A site that mixes exposed hydrocarbon, charged side chains and open backbone groups poses a problem of balance: a binder must cover the greasy surface without stranding polar atoms away from water. Here that site lay on the transcription elongation factor GreA/GreB C-terminal domain-containing protein of a Flavobacteriales bacterium, and the binder was a nanobody.

Target: MDNPRLIVSEKERDLMRSWIIGHHAPDIQVRNSLDHLYKELESADVRKEEDMPDDVVRVCSIVDVGMPAGRRNDLQLVMHADADLKQNKLSVLSVLGSALIGYRQGASIVWKLPQGDQTITLERVDNSRCDISSLKA

Starting nanobody: EVQLVESGGGLVQPGRSLTLSCAASGSITDDDIVGWYRQAPGKQRELVAAIEGRVTYYADSVKGRFTISRDNAKNSIYLQMNSLRPEDTALYYCARLNVFGTDGAYWGQGTQVTVSS

A model of the two together, with the target as the first chain:
């Protein structure tokens, strides 16, 4: 089952591609997840910032996700250097974070893991505090 | 450095039981997906059982015979294998994946289980 095309801004596509290329990930599962995201960005629906839907997961969104093990609330997507799971700050380069970018609230995302394919549901996307203009490569 | 060390494998007769253990060099938390995989000669590695939070996963071929469990206080993951069959013969690997971090998956070296008369 195929996931929908990602919706991203041009700045986000460029930032994420730069972050992925610059990230040294020794673990194959992380590398595979980032390679998949990189490929998805090549065919993404790239939009101007003013045309971005309010409910798309951005590189700084706060999200609630549904997973087989249960719902996780208030996960803030952040740059890798700012990740801190004790504060619910999830790296965009993590296995989970890289799976969420570019999808809309309410989406069901097929997520490939070693134990098998799982479905993640995007229960809530909050972009009210997400300022893309402040992000750098 | 995170390491996983499997133990408990061996040669057993059909119908017997084995318990596999996996010791982790670091805390296992509810954020970890932990599990057992196996690879028989000439076959691809396949899931046997996994725990994600309180949810357990089992391959259809082992349901009702195998039980996965974990003891977070001992940083250990267990696989109780009952009613063993020759087709259960494989190298069994322990794995640990934290999808919230960037460390990814860690795999053990494997422990051999051979079921034969």
């Amino acid at each position: 089952m195929d996931n929908p095309r990602l919706i991203v801004s041009e700045k986000e596509r460029d930032l994420m591609r730069s972050w992925i290329i610059g990230h040294h990930a020794p673990d194959i599962q992380v590398r595979n997840s980032l390679d998949h995201l990189y490929k998805e960005l090549e065919s993404a629906d790239v939009r101007k910032e003013e045309d971005m839907p309010d409910d798309v997961v951005r590189v700084c969104s706060i999200v609630d996700v549904g997973m087989p093990a249960g719902r996780r609330n208030d996960l803030q997507l952040v740059m890798h250097a700012d990740a801190d799971l004790k504060q619910n700050k999830l790296s965009v380069l993590s296995v989970l974070g890289s799976a969420l970018i570019g999808y809309r609230q309410g989406a069901s995302i097929v997520w490939k893991l070693p134990q098998g394919d799982q479905t993640i549901t995007l229960e809530r996307v909050d972009n009210s505090r997400c300022d893309i203009s402040s992000l750098k490569a | 450095e995170v390491q996983l060390v499997e133990s408990g494998g061996g040669l057993v007769q059909p119908g017997r039981s084995l318990t596999l253990s996996c010791a982790a060099s670091g805390s296992i938390t509810d954020d970890d997906i932990v599990g057992w995989y196996r690879q028989a000669p000439g076959k691809q590695r396949e899931l046997v059982a996994a725990i994600e939070g309180r949810v357990t996963y089992y391959a259809d071929s082992v349901k009702g015979r195998f039980t996965i469990s974990r003891d977070n206080a001992k940083n250990s993951i267990y696989l109780q294998m009952n009613s063993l069959r020759p087709e259960d013969t494989a190298l069994y690997y322990c794995a640990r994946l934290n999808v919230f971090g960037t460390d990814g998956a860690y795999w053990g070296q494997g422990t051999q289980v051979t079921v034969s008369s």

All structures and binding effects were computed, not measured. Numbering ran sequentially along each chain rather than by an antibody scheme, and each candidate carried substitutions in the best design so far.

## Candidate 1: F100Q

With F100Q in CDR3, binding was predicted to weaken sharply. Phe100 had nestled among target Met67, Arg72, Leu85, Leu90 and Leu96, whereas the variant could not be placed reliably. A polar amide probably suited this largely hydrophobic pocket poorly.

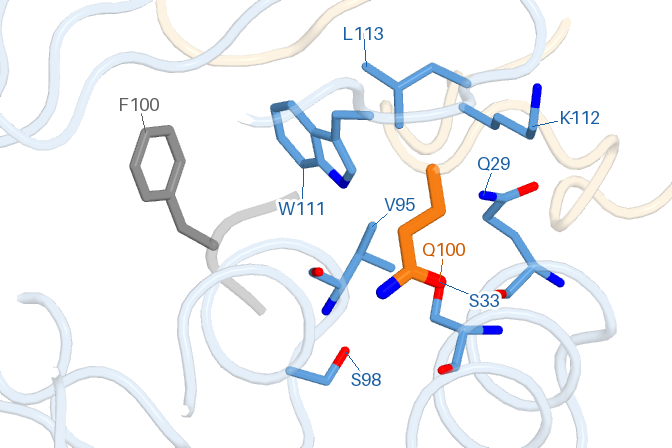
F100Q laid onto the earlier pose, with the old side chain gray, the new one orange and target residues, including Val95 and Trp111, blue. These views use one predicted model apiece and draw its polar contacts as dashes; some don't hold up in repeat predictions, and the text doesn't count them.

## Candidate 2: A105I

A105I in CDR3 versus the best design so far: predicted advantage to the candidate. Ile105 kept the backbone hydrogen bond to target Asp27 and reached target Gln29 and Pro114, plausibly burying more surface. Binder Gly101 also gained a backbone bond to target Val95. The substitution was kept.

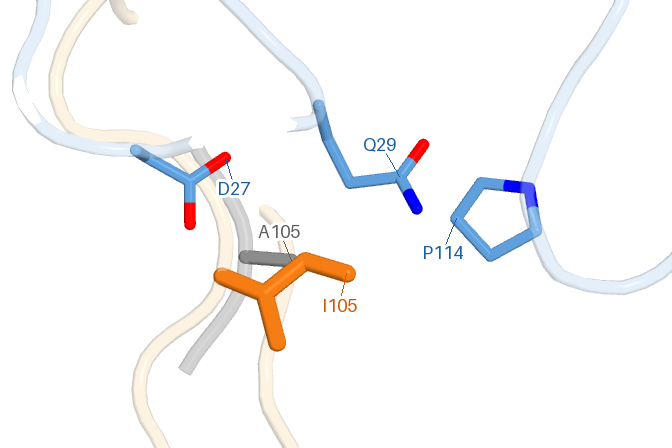
A105I with target Asp27, Gln29 and Pro114.

## Candidate 3: I33H

For I33H in CDR1, the computed call was much worse. Ile33 had rested against target Gln115, and with histidine no dependable complex emerged. The polar ring may have been a poor replacement for branched hydrocarbon.

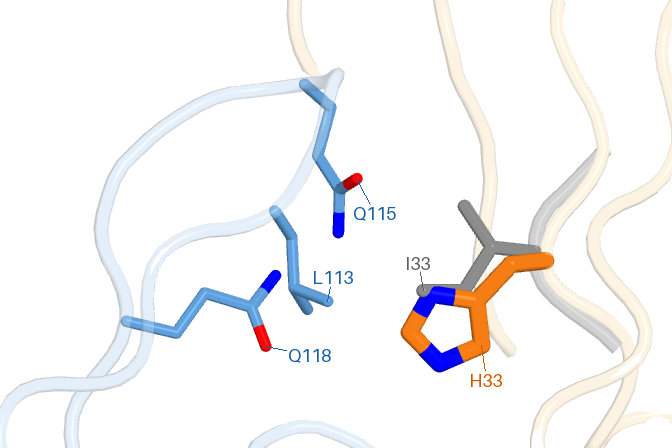
I33H on the earlier pose, with target Leu113, Gln115 and Gln118.

## Candidate 4: V99F/T102H

Introducing V99F/T102H into CDR3 greatly weakened predicted binding. Val99 had bonded to the backbone of target Val95 and Leu96 while touching Trp111 and Leu113; binder Thr102 had met target His80, Leu93 and Ser94. The variant's placement was uncertain, and either larger ring might have crowded the loop.

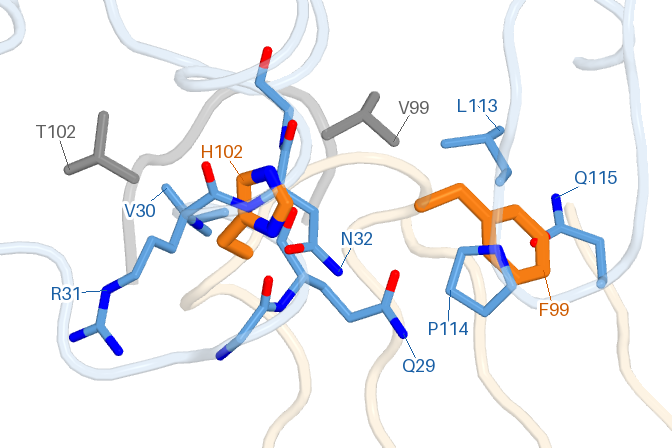
V99F/T102H on the earlier pose, with target Ile28 to Ser33 and Leu113 to Gln115.

## Candidate 5: G104D

G104D in CDR3 left a large predicted advantage with the best design so far. Gly104 had only grazed target Asp27 and Val30, yet aspartate yielded no convincing binding mode. Repulsion from Asp27 or the loss of glycine's flexibility could have been responsible.

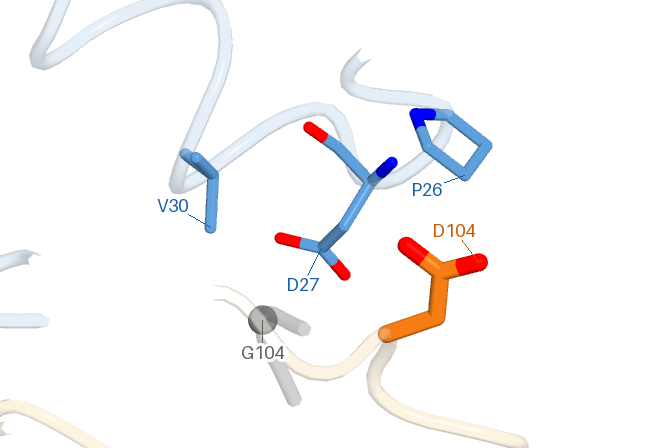
G104D on the earlier pose, with target Pro26, Asp27 and Val30.

## Candidate 6: I105W

The predicted call on I105W was worse. Tryptophan still lay against target Gln29 and Pro114 but lost the backbone bond to target Asp27, and binder Val99 lost its bond to target Val95. The bulky indole seemingly displaced the loop.

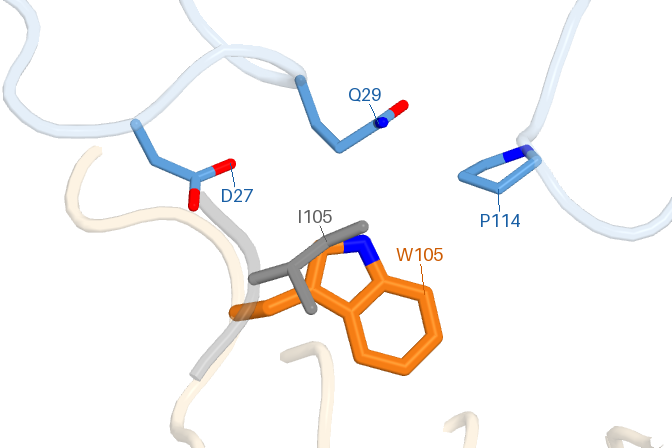
I105W with target Asp27, Gln29 and Pro114.

## Candidate 7: L97F/I105H

With L97F/I105H in CDR3, binding was expected to improve. Leu97 had touched target Pro114, and phenylalanine extended that coverage to Gln29 and Val95. Binder His105 traded isoleucine's packing for an added hydrogen bond to target Asp27. Either could have helped, and both were carried forward.

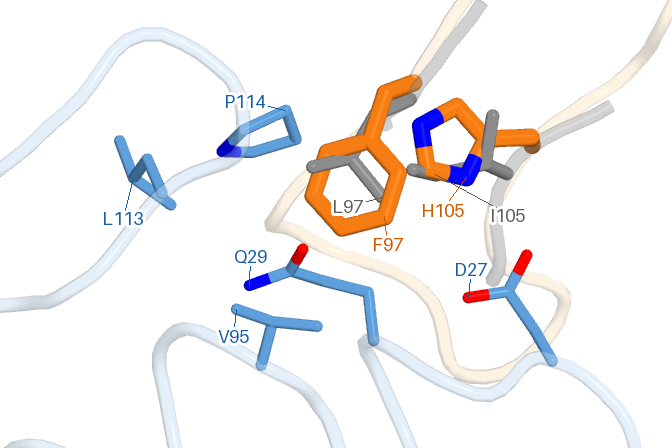
L97F/I105H with target Asp27, Gln29, Val95 and Pro114.

## Candidate 8: E52D/Y57L

E52D/Y57L in CDR2 versus the best design so far: a large modelled advantage to the latter. Both positions still met target Gln115, but Asp52 no longer reached target Ala69, and Leu57 lost tyrosine's packing and hydrogen bond with target Gln118. Shorter reach at either position was a plausible cause.

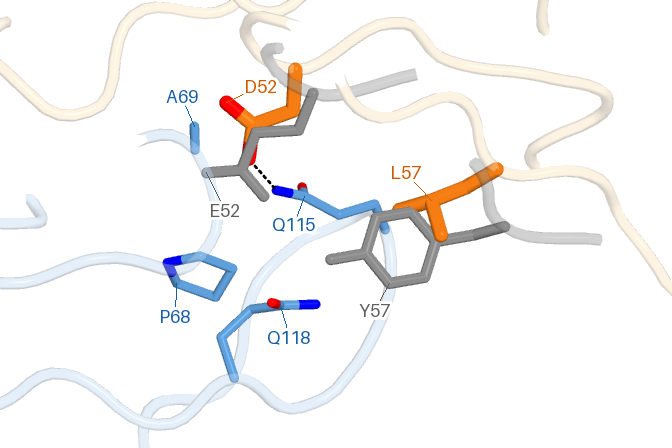
E52D/Y57L with target Pro68, Ala69, Gln115 and Gln118.

## Candidate 9: H105K

H105K drew a computed verdict of far worse. Lysine retained the backbone bond to target Asp27 but lost histidine's additional bond, and formed no salt bridge despite its charge. Binder Gly101 also lost its bond to target Val95, suggesting a disturbed loop.

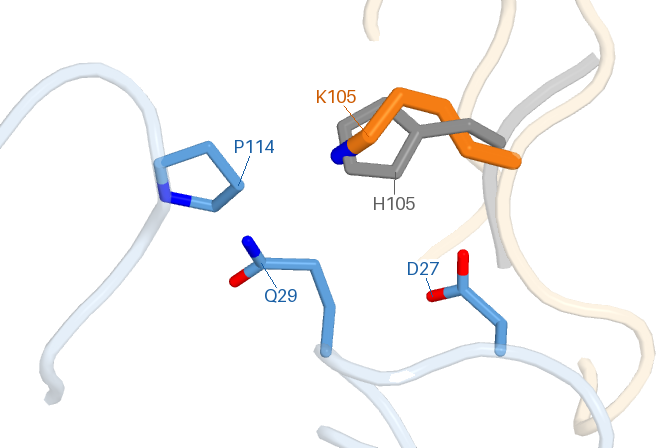
H105K with target Asp27, Gln29 and Pro114.

## Candidate 10: V99L/G104A

Adding V99L/G104A was predicted to weaken binding severely, and no trustworthy complex resulted. Val99 had fitted among target Val95, Leu96, Trp111 and Leu113, with binder Gly104 skimming target Asp27 and Val30. At least one position apparently tolerated little extra bulk.

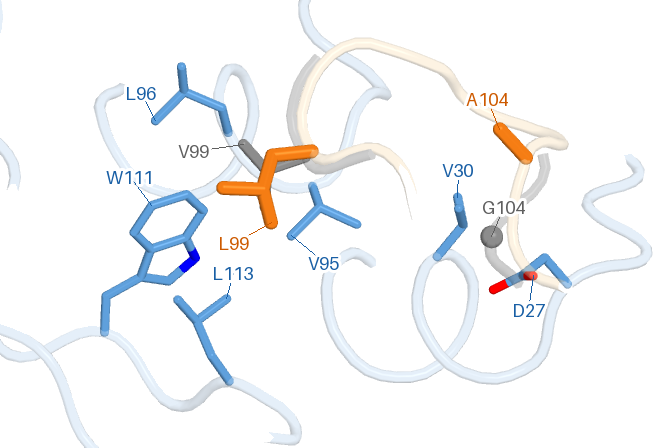
V99L/G104A with target Asp27, Val30, Val95, Leu96, Trp111 and Leu113.

## Candidate 11: I33F

Against I33F, the best design so far held the predicted advantage. Phenylalanine kept isoleucine's contact with target Gln115 and added Pro114, but binder Glu52 lost its hydrogen bond to target Gln115. The extra packing perhaps failed to repay that loss.

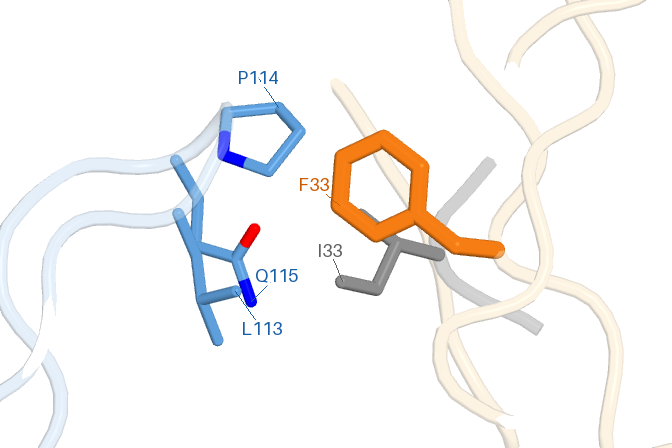
I33F with target Leu113, Pro114 and Gln115.

## Candidate 12: H105M

For H105M, the computed call was essentially no difference. Methionine kept the backbone bond to target Asp27 and exchanged histidine's additional bond for packing against target Gln29 and Pro114. The trade appeared even, and histidine stayed.

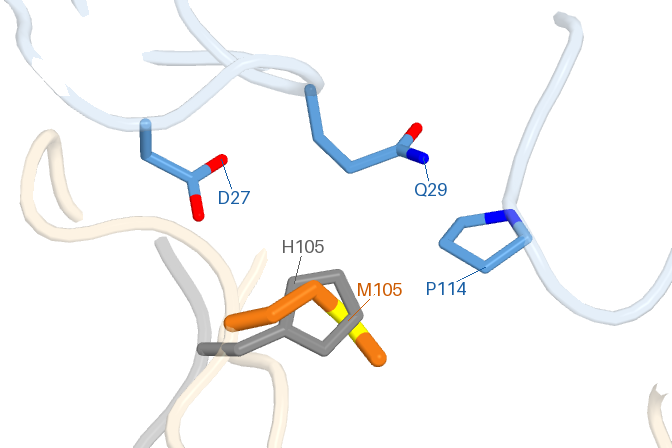
H105M with target Asp27, Gln29 and Pro114.

## Candidate 13: E52W/G101T

With E52W/G101T, spanning CDR2 and CDR3, predicted binding improved greatly. Glu52 had touched target Ala69 and bonded to Gln115; tryptophan spread across target Met67, Pro68, Ala69, Trp111 and Leu113. Binder Thr101 kept glycine's backbone bond to target Val95. Covering the hydrophobic patch plausibly helped, although neither substitution was tested alone. Both were kept.

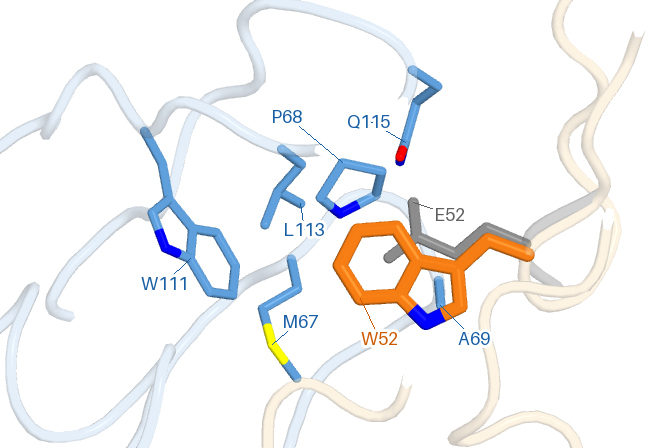
E52W with target Met67, Pro68, Ala69, Trp111 and Leu113.

## Candidate 14: W52L/Y57N

W52L/Y57N versus the best design so far: predicted advantage to the existing design. Of tryptophan's target partners, Leu52 retained only Pro68, while binder Asn57 kept target Gln115 but lost Gln118. The smaller side chains probably left too much surface uncovered.

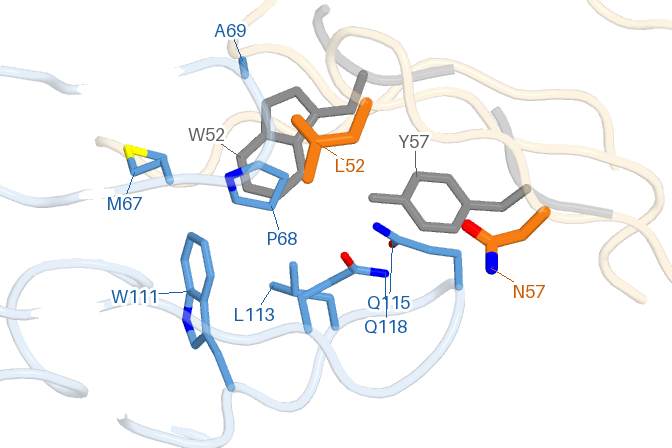
W52L/Y57N with target Met67 to Ala69, Trp111, Leu113, Gln115 and Gln118.

## Candidate 15: T101V/D103G

The modelled call on T101V/D103G in CDR3 was worse. Val101 lost threonine's backbone bond to target Val95, while position 103 remained at the fringe of target Asp27. Since valine has the same backbone groups, either substitution may have shifted the loop.

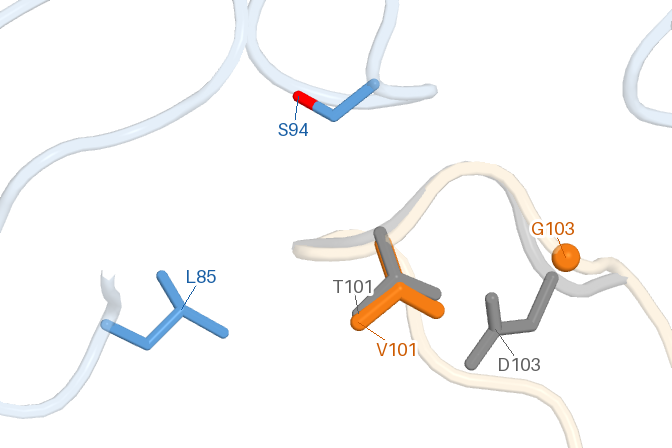
T101V/D103G with target Leu85 and Ser94.

## Candidate 16: D31W

With D31W in CDR1, binding was expected to stay about the same. A salt bridge to target Arg72 gave way to packing along target Met67 and Ala69 to Arg72. Added burial seemingly just offset the lost charge pair, and Asp31 remained.

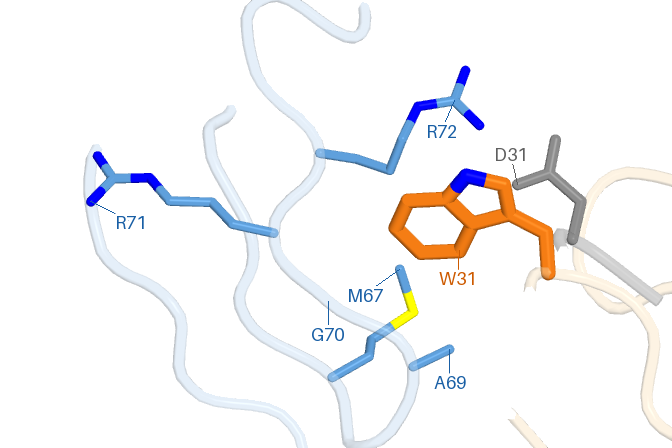
D31W with target Met67 and Ala69 to Arg72.

## Candidate 17: T101G/H105A

T101G/H105A left the best design so far well ahead in predicted binding. Ala105 kept only its backbone bond to target Asp27, losing histidine's additional bond and its contact with target Pro114. Binder Gly101 and Val99 both lost backbone bonds to target Val95. Glycine had supported those bonds earlier, so it could not simply be blamed.

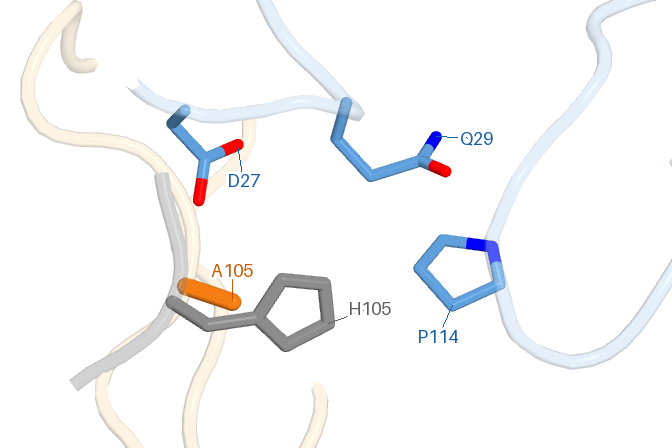
H105A with target Asp27, Gln29 and Pro114.

## Candidate 18: V55W/F100V

For V55W/F100V, the predicted call was far worse. Val100 still touched the target's pocket leucines but fell short of Met67 and Arg72. In CDR2, Val55 had brushed target Pro68; tryptophan pressed against Pro68, Gln115 and Gln118, while binder Tyr57 lost hold of target Gln118. An underfilled pocket, CDR2 crowding or both could have explained the result.

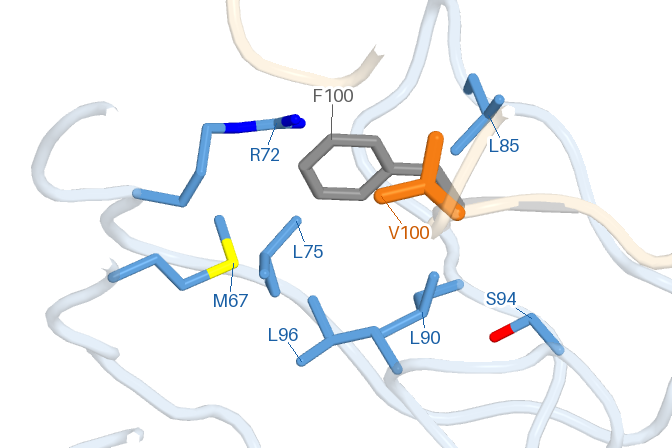
F100V with target Met67, Arg72, Leu85, Leu90 and Leu96.

## The resulting design

The overall best was candidate 13, which carried E52W/L97F/G101T/A105H and was predicted to bind far better than the start, with a confidently modelled interface.

Final nanobody: EVQLVESGGGLVQPGRSLTLSCAASGSITDDDIVGWYRQAPGKQRELVAAIWGRVTYYADSVKGRFTISRDNAKNSIYLQMNSLRPEDTALYYCARFNVFTTDGHYWGQGTQVTVSS

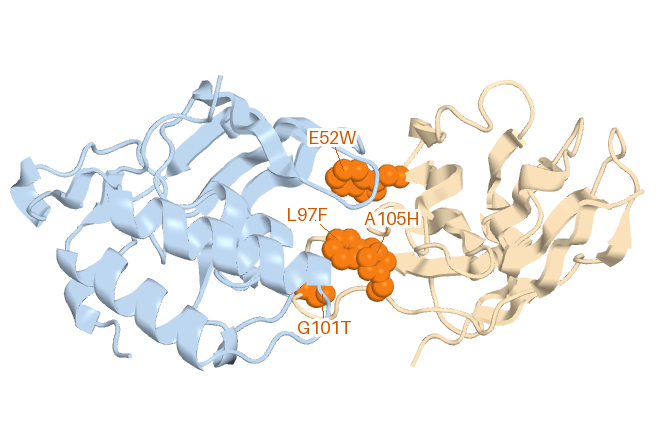
The final complex, with the target pale blue, the binder pale orange and side chains that differ from the start as orange spheres.

## What the target wanted

The predictions favored a CDR3 whose backbone, at Val99 and Thr101, bonded to the target's Val95 and Leu96 segment, with Phe100 filling the leucine-lined pocket and Phe97 covering target Val95 and Pro114. Position 105 did best with a backbone bond to target Asp27 plus either histidine's extra hydrogen bond or methionine's packing.

Elsewhere they favored large aromatics in CDR2, with Trp52 over the hydrophobic patch around target Met67 and Trp111, and Tyr57 reaching target Gln118. In CDR1, isoleucine was preferred at 33, while position 31 accepted aspartate or tryptophan.

They disfavored glutamine at 100, aspartate at 104, lysine or tryptophan at 105, and rings at 33. Enlarging Val99 or shortening Tyr57 also looked risky, though only paired substitutions tested this. Added bulk was most promising where it covered hydrophobic surface and left CDR3's backbone bonds intact.